Biochemist: The target is methylated-DNA--protein-cysteine methyltransferase, a DNA repair protein, and the binder is an antibody Fv.

Target sequence: MDGAGFQGRVAAAVAAIPPGTVSTYGEVAVEAGFTTGASRAVGNVLQRVEGLPWWRVVTASGRLVPGLEERHAQLLRAEGVALSAGRVGLPGARRPASSARPPAGEHR

Starting design: VH: EVQLQQSGPELVKPGASVKISCKASGYDFTLSFMHWVKQSHGKSLEWVGYTNSFYGNIGYNQKFKSKATLTLDNSSRTAYMELRSLTSEDSAVYYCVRGSFGDRSSGLDYWGQGTTLTVSS VL: DIKMTQSPSSMYASLGERVTITCKASQGIYGLLSWFQQKPGKSPKTLIYRASNLADGVPSRFSGSGSGQDYSLTISSLEYEDMGIYYCLQRIIEPKTFGAGTKLELK

With each chain numbered sequentially, how does the antibody sit?

Structural biologist: Every structure and change in binding here is computed, not measured. The antibody straddles target residues Gln47 to Trp54. Heavy-chain Phe33 lies against target Gln47, Arg48 and Glu50, heavy-chain His35 hydrogen-bonds to that glutamate, and light-chain Glu94 forms a salt bridge with the arginine. On the flanks, the heavy chain reaches target Leu68 and Arg71, and the light chain meets the target helix bearing Ala11 and Ala12.

Biochemist: What does heavy-chain Leu31Trp do?

Structural biologist: This CDR-H1 leucine rests on target Leu68 and Arg71. The swap gives a predicted loss. No reliable pose emerges, so I can only guess that tryptophan is too bulky.

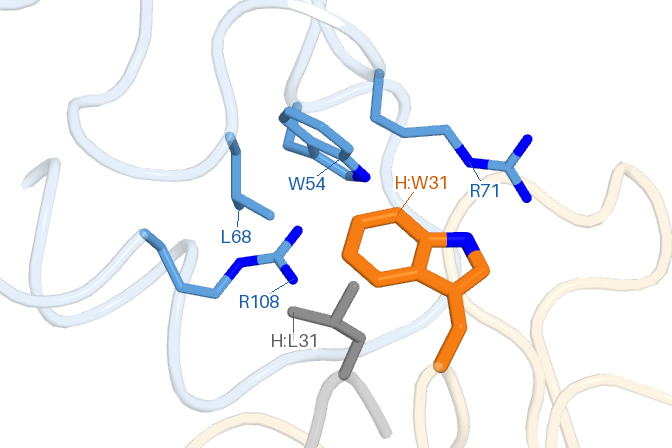
Heavy-chain Leu31Trp, old side chain gray and new orange, with target Trp54, Leu68 and Arg71 in blue. Only one of the repeated predictions is pictured each time, with dashes for its possible hydrogen bonds; the text goes by what most predictions agree on, which may be fewer bonds.

Biochemist: And heavy-chain Phe33Tyr + Phe54Trp?

Structural biologist: Phe33 covers target Gln47, Arg48 and Glu50, while Phe54 in CDR-H2 meets target Leu68. Enlarging both brings a predicted loss. The placement is uncertain, and neither swap can be blamed separately.

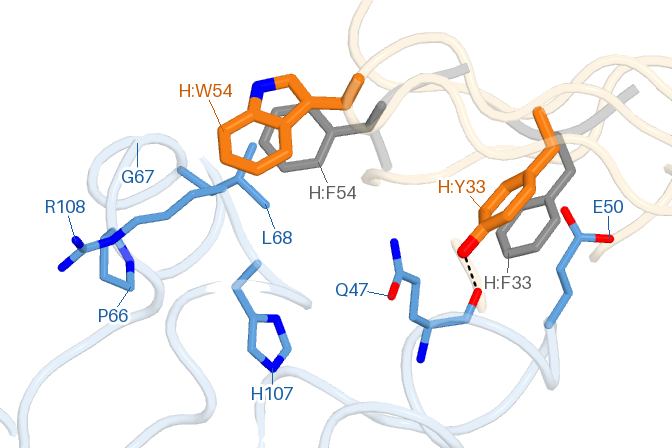
Heavy-chain Phe33Tyr + Phe54Trp with target Gln47, Glu50, Gly67 and Leu68.

Biochemist: What about heavy-chain Phe33Arg + light-chain Tyr30Thr?

Structural biologist: That replaces the same central ring and a CDR-L1 tyrosine lying on target Ala12. A loss is predicted. Arginine might repel target Arg48, but the model is too unsure to show it.

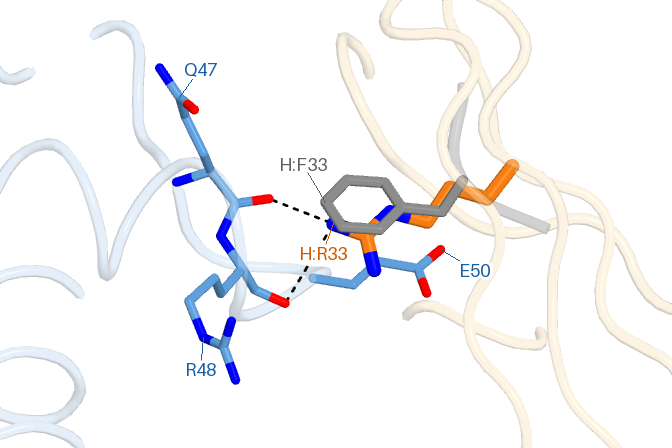
Heavy-chain Phe33Arg with target Gln47, Arg48 and Glu50.

Biochemist: How does heavy-chain Phe33Leu fare alone?

Structural biologist: It keeps a hydrophobic group where the ring meets target Gln47, Arg48 and Glu50. The result is a predicted loss, with no dependable pose. I infer that a flat ring covers this stretch better than a branched side chain.

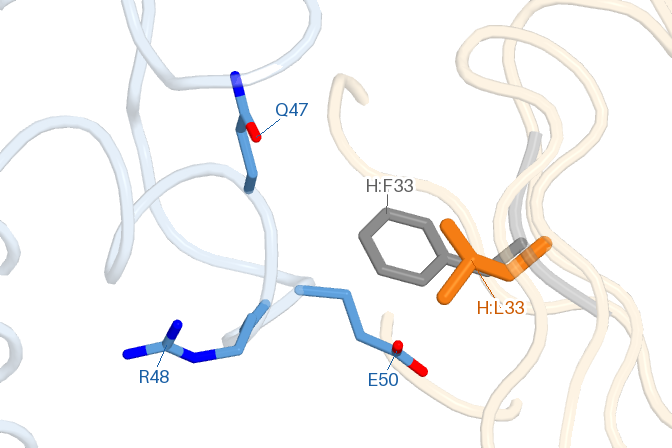
Heavy-chain Phe33Leu with target Gln47, Arg48 and Glu50.

Biochemist: And heavy-chain Tyr50Val + Asn52Asp?

Structural biologist: In CDR-H2, Tyr50 grazes target Arg48, and Asn52 hydrogen-bonds to the backbone of target Gln47. This design shows a predicted loss. Its contacts are unresolved, though aspartate's lack of a side-chain hydrogen-bond donor could matter.

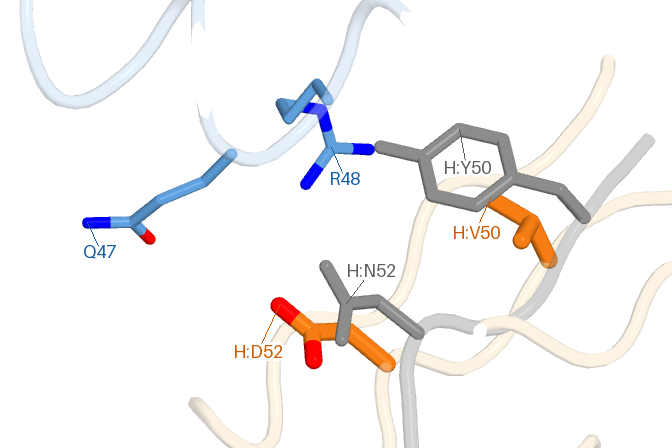
Heavy-chain Tyr50Val + Asn52Asp with target Gln47 and Arg48.

Biochemist: What happens with heavy-chain Tyr55Gln?

Structural biologist: The tyrosine leans on target Gln47. Replacing it leads to a predicted loss. Flexible glutamine may offer a poorer packing surface, but there is no trustworthy structure to check.

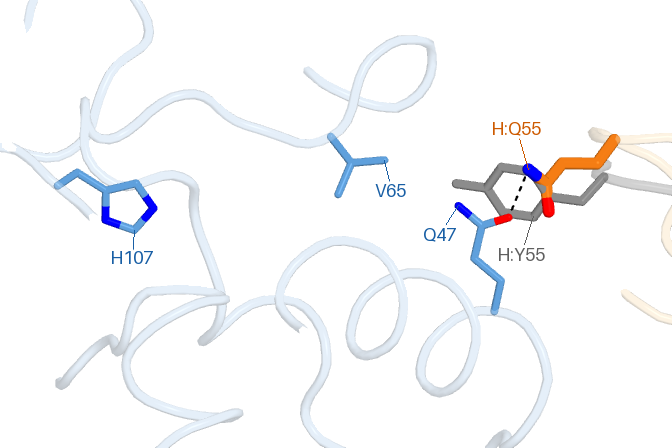
Heavy-chain Tyr55Gln with target Gln47 and Val65.

Biochemist: And heavy-chain Phe101Tyr + Gly102Asp, in CDR-H3?

Structural biologist: Phe101 sits against target Trp54 and hydrogen-bonds to it through its own backbone, while Gly102 skims target Trp54, Arg71 and Leu75. The pair gives a large predicted gain and becomes the baseline. Both new residues make only faint contact, Tyr101 with target Trp54 and Trp55, Asp102 with target Trp55 and Arg71. Elsewhere, heavy-chain Phe33 picks up target Val49, and heavy-chain Leu108 meets target Glu50. Closer central packing, or an acid near target Arg71, may help, but the contacts don't fully explain the size.

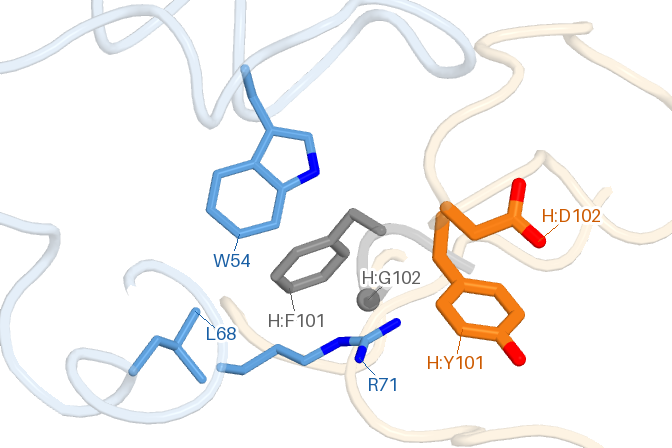
Heavy-chain Phe101Tyr + Gly102Asp with target Trp54, Leu68 and Arg71.

Biochemist: What about heavy-chain His35Glu + light-chain Ile92Ser?

Structural biologist: His35 hydrogen-bonds to target Glu50. Ile92 in CDR-L3 now nestles among target Gln7, Gly8, Ala11 and Val49, its backbone bonding to that glutamine. Together the swaps produce a predicted loss. Glu35 puts a negative charge beside target Glu50, and Ser92 makes only a backbone-to-backbone hydrogen bond with target Gly8. Repulsion and lost packing are both plausible causes.

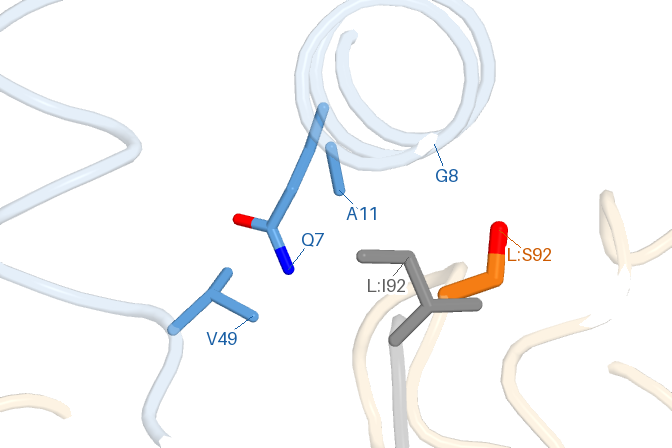
Light-chain Ile92Ser with target Gln7, Gly8, Ala11 and Val49.

Biochemist: And heavy-chain Asn57His + Ser105Tyr?

Structural biologist: Asn57 brushes target Gln47 and Arg48, and Ser105 lightly touches target Gly51 through Pro53. The prediction is a loss. His57 settles on target Gln47 and Tyr105 hydrogen-bonds to target Arg56, but heavy-chain Phe33 and Leu108 let go of target Val49 and Glu50, respectively. The added contacts may come at the centre's expense.

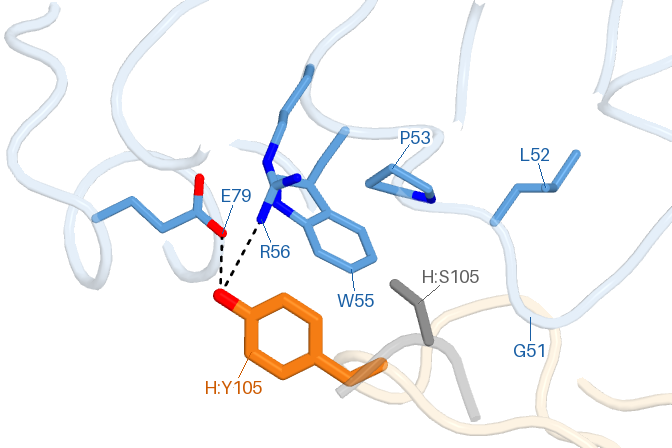
Heavy-chain Ser105Tyr with target Gly51, Leu52, Pro53 and Arg56.

Biochemist: How about heavy-chain Tyr55Trp + Asp102Tyr?

Structural biologist: Tyr55 rests on target Gln47, and Asp102 just reaches target Trp55 and Arg71. Against the baseline, it is a predicted loss. Heavy-chain Trp55 spans target Gln47 and Val65, while Tyr102 grazes target Arg71 and Leu75. The same central packing disappears, along with a salt bridge from light-chain Lys96 to target Glu50, which probably outweighs the additions.

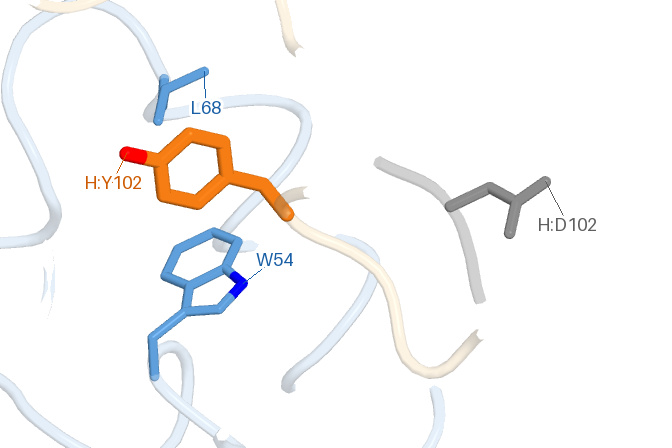
Heavy-chain Asp102Tyr with target Trp54 and Leu68, the old binder laid onto the new pose.

Biochemist: And heavy-chain Arg104Ala + light-chain Ile92Val?

Structural biologist: Arg104 has no lasting target contact, while Ile92 touches target Gln7, Gly8, Ala11 and Val49. A predicted gain makes this the baseline. Ala104 has no steady partner either, and Val92 keeps its backbone bond to target Gln7 and its packing against target Gly8 and Ala11. Light-chain Arg91 adds a hydrogen bond to the backbone of target Gly51, though light-chain Ile93 leaves target Ala4. Smaller side chains may let the loops settle, but the credit can't be divided.

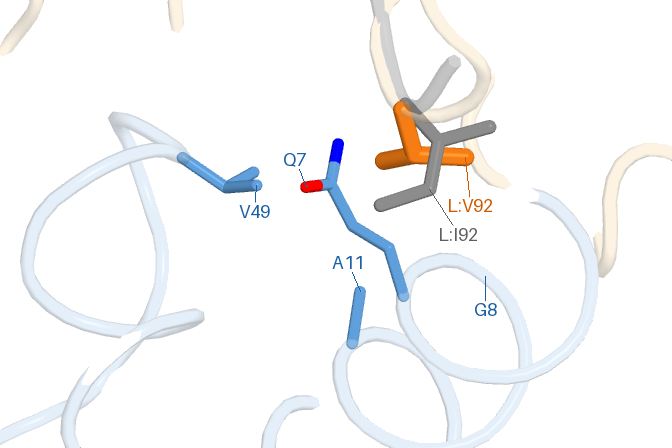
Light-chain Ile92Val with target Gln7, Gly8, Ala11 and Val49.

Biochemist: What does heavy-chain Ser100Pro do?

Structural biologist: Ser100 shares a backbone-to-backbone hydrogen bond with target Gly51. The predicted loss is large. Proline presses against target Glu50 and Gly51 without that bond, heavy-chain Asp109 comes near the like-charged target Glu50, and central packing is lost. Proline has no backbone NH and restricts the backbone's shape, so it probably distorts CDR-H3.

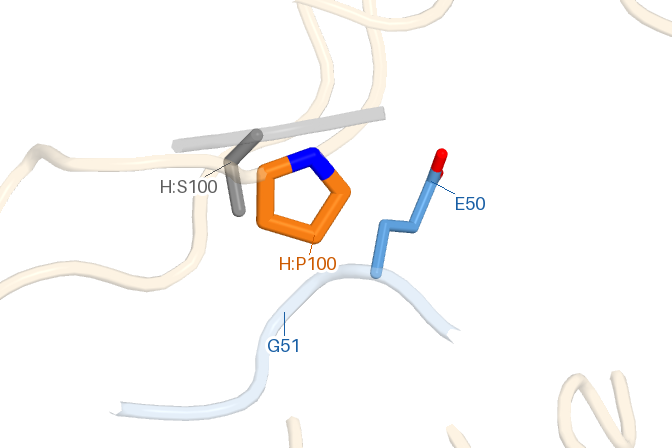
Heavy-chain Ser100Pro with target Glu50 and Gly51.

Biochemist: And heavy-chain Asn52Tyr + Tyr55Arg?

Structural biologist: Both hold target Gln47, Asn52 by bonding to its backbone and Tyr55 by packing. A large predicted loss follows. Arg55 still packs there, but Tyr52 hardly makes contact. Despite new CDR-H3 contacts, target Glu50 loses heavy-chain Leu108 and its salt bridge with light-chain Arg91. I suspect that disturbing the grip on target Gln47 shifts the antibody.

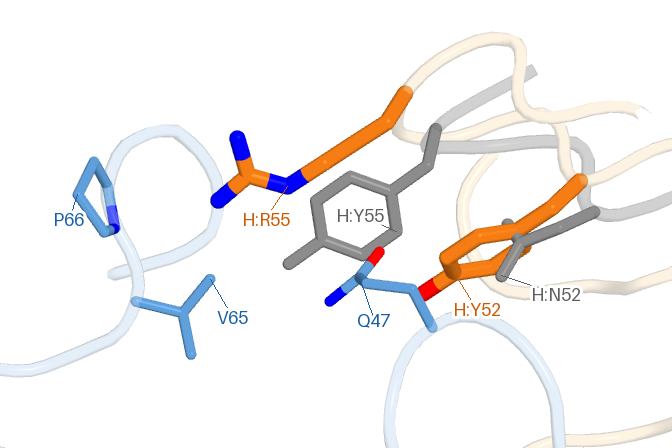
Heavy-chain Asn52Tyr + Tyr55Arg with target Gln47, Val65 and Pro66.

Biochemist: What about light-chain Leu32Phe?

Structural biologist: In the baseline, this CDR-L1 leucine lies on target Ala11. The swap yields a predicted gain and is carried forward. Phenylalanine covers target Ala11, Ala12, Ala15 and Leu52, while light-chain Val92 gives up target Ala11. Those small alanines probably leave a shallow hydrophobic surface that suits a ring. Farther off, heavy-chain Asn57 bonds to the backbone of target Gln47, and heavy-chain Asp102 forms a salt bridge with target Arg71.

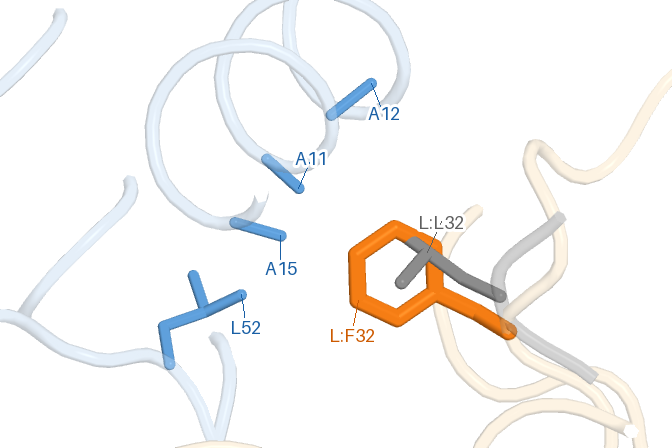
Light-chain Leu32Phe with target Ala11, Ala12, Ala15 and Leu52.

Biochemist: And heavy-chain Asn57Trp + light-chain Phe32Trp?

Structural biologist: Asn57 has that bond to target Gln47, and Phe32 covers the alanine patch. This comes out as a large predicted loss. Trp57 trades the bond for packing against target Arg48, and Trp32 retains only target Ala11 and Leu52. Heavy-chain Phe33 also slips off target Gln47 and Val49. Either tryptophan could be too large.

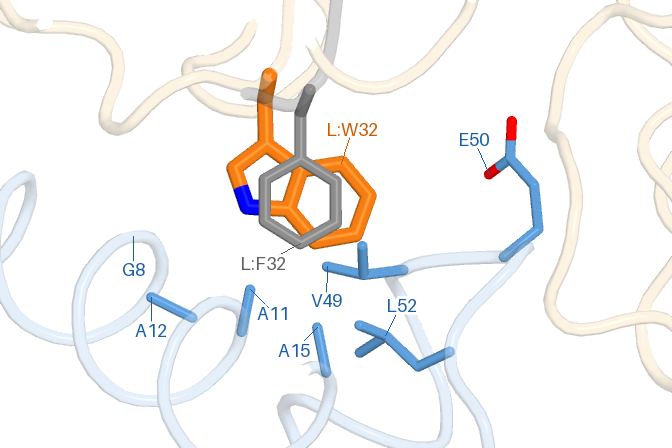
Light-chain Phe32Trp with target Ala11, Ala12, Ala15 and Leu52.

Biochemist: How does heavy-chain Phe33Val + Tyr50Arg fare?

Structural biologist: Phe33 now spans target Gln47 through Glu50, and Tyr50 lies against target Arg48. The design takes a large predicted loss. Val33 reaches only target Glu50, and Arg50 sets a positive charge beside target Arg48. Reduced coverage and repulsion may both contribute.

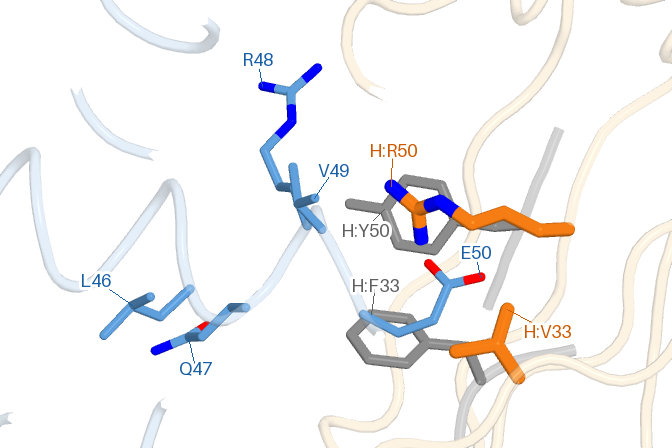
Heavy-chain Phe33Val + Tyr50Arg with target Gln47, Arg48, Val49 and Glu50.

Biochemist: Which design is best overall?

Structural biologist: The one carrying heavy-chain Phe101Tyr + Gly102Asp + Arg104Ala and light-chain Leu32Phe + Ile92Val. It shows a large predicted gain over the start, with a confidently modelled interface.

Its sequence: VH: EVQLQQSGPELVKPGASVKISCKASGYDFTLSFMHWVKQSHGKSLEWVGYTNSFYGNIGYNQKFKSKATLTLDNSSRTAYMELRSLTSEDSAVYYCVRGSYDDASSGLDYWGQGTTLTVSS VL: DIKMTQSPSSMYASLGERVTITCKASQGIYGFLSWFQQKPGKSPKTLIYRASNLADGVPSRFSGSGSGQDYSLTISSLEYEDMGIYYCLQRVIEPKTFGAGTKLELK

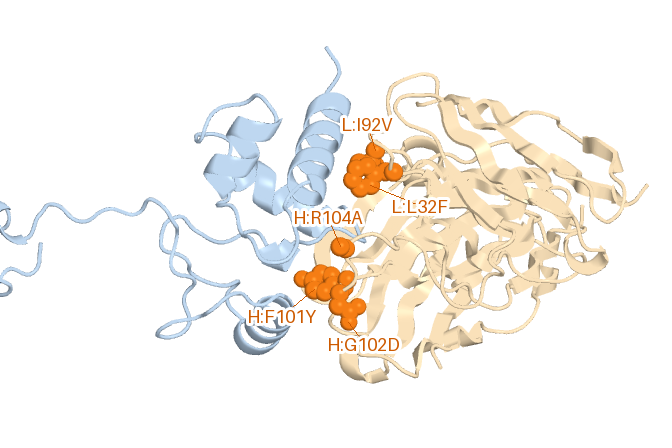
The whole complex, target pale blue and binder pale orange, with side chains that differ from the start as orange spheres.

Biochemist: So what does this target want from a binder?

Structural biologist: The predictions favor a close fit around target Gln47 through Gly51. That means phenylalanine at heavy-chain 33, with heavy-chain His35 and Leu108 and the positive light-chain Arg91 and Lys96 surrounding target Glu50. Target Gln47 takes backbone hydrogen bonds from heavy-chain Asn52 and Asn57 and a ring from heavy-chain Tyr55, while target Arg48 pairs with heavy-chain Tyr50 and acidic light-chain Glu94.

On the flanks, they favor phenylalanine at light-chain 32 over the alanine patch. Heavy-chain Tyr101 on target Trp54, heavy-chain Asp102 by target Arg71, small heavy-chain Ala104 against target Pro53 and Trp55, and light-chain Val92 also suit the best design, though their support comes from paired swaps.

They argue against like charges beside target Glu50 or Arg48, proline at heavy-chain 100, tryptophan at heavy-chain 31, and bulky additions that make contacts at the edge while loosening the centre.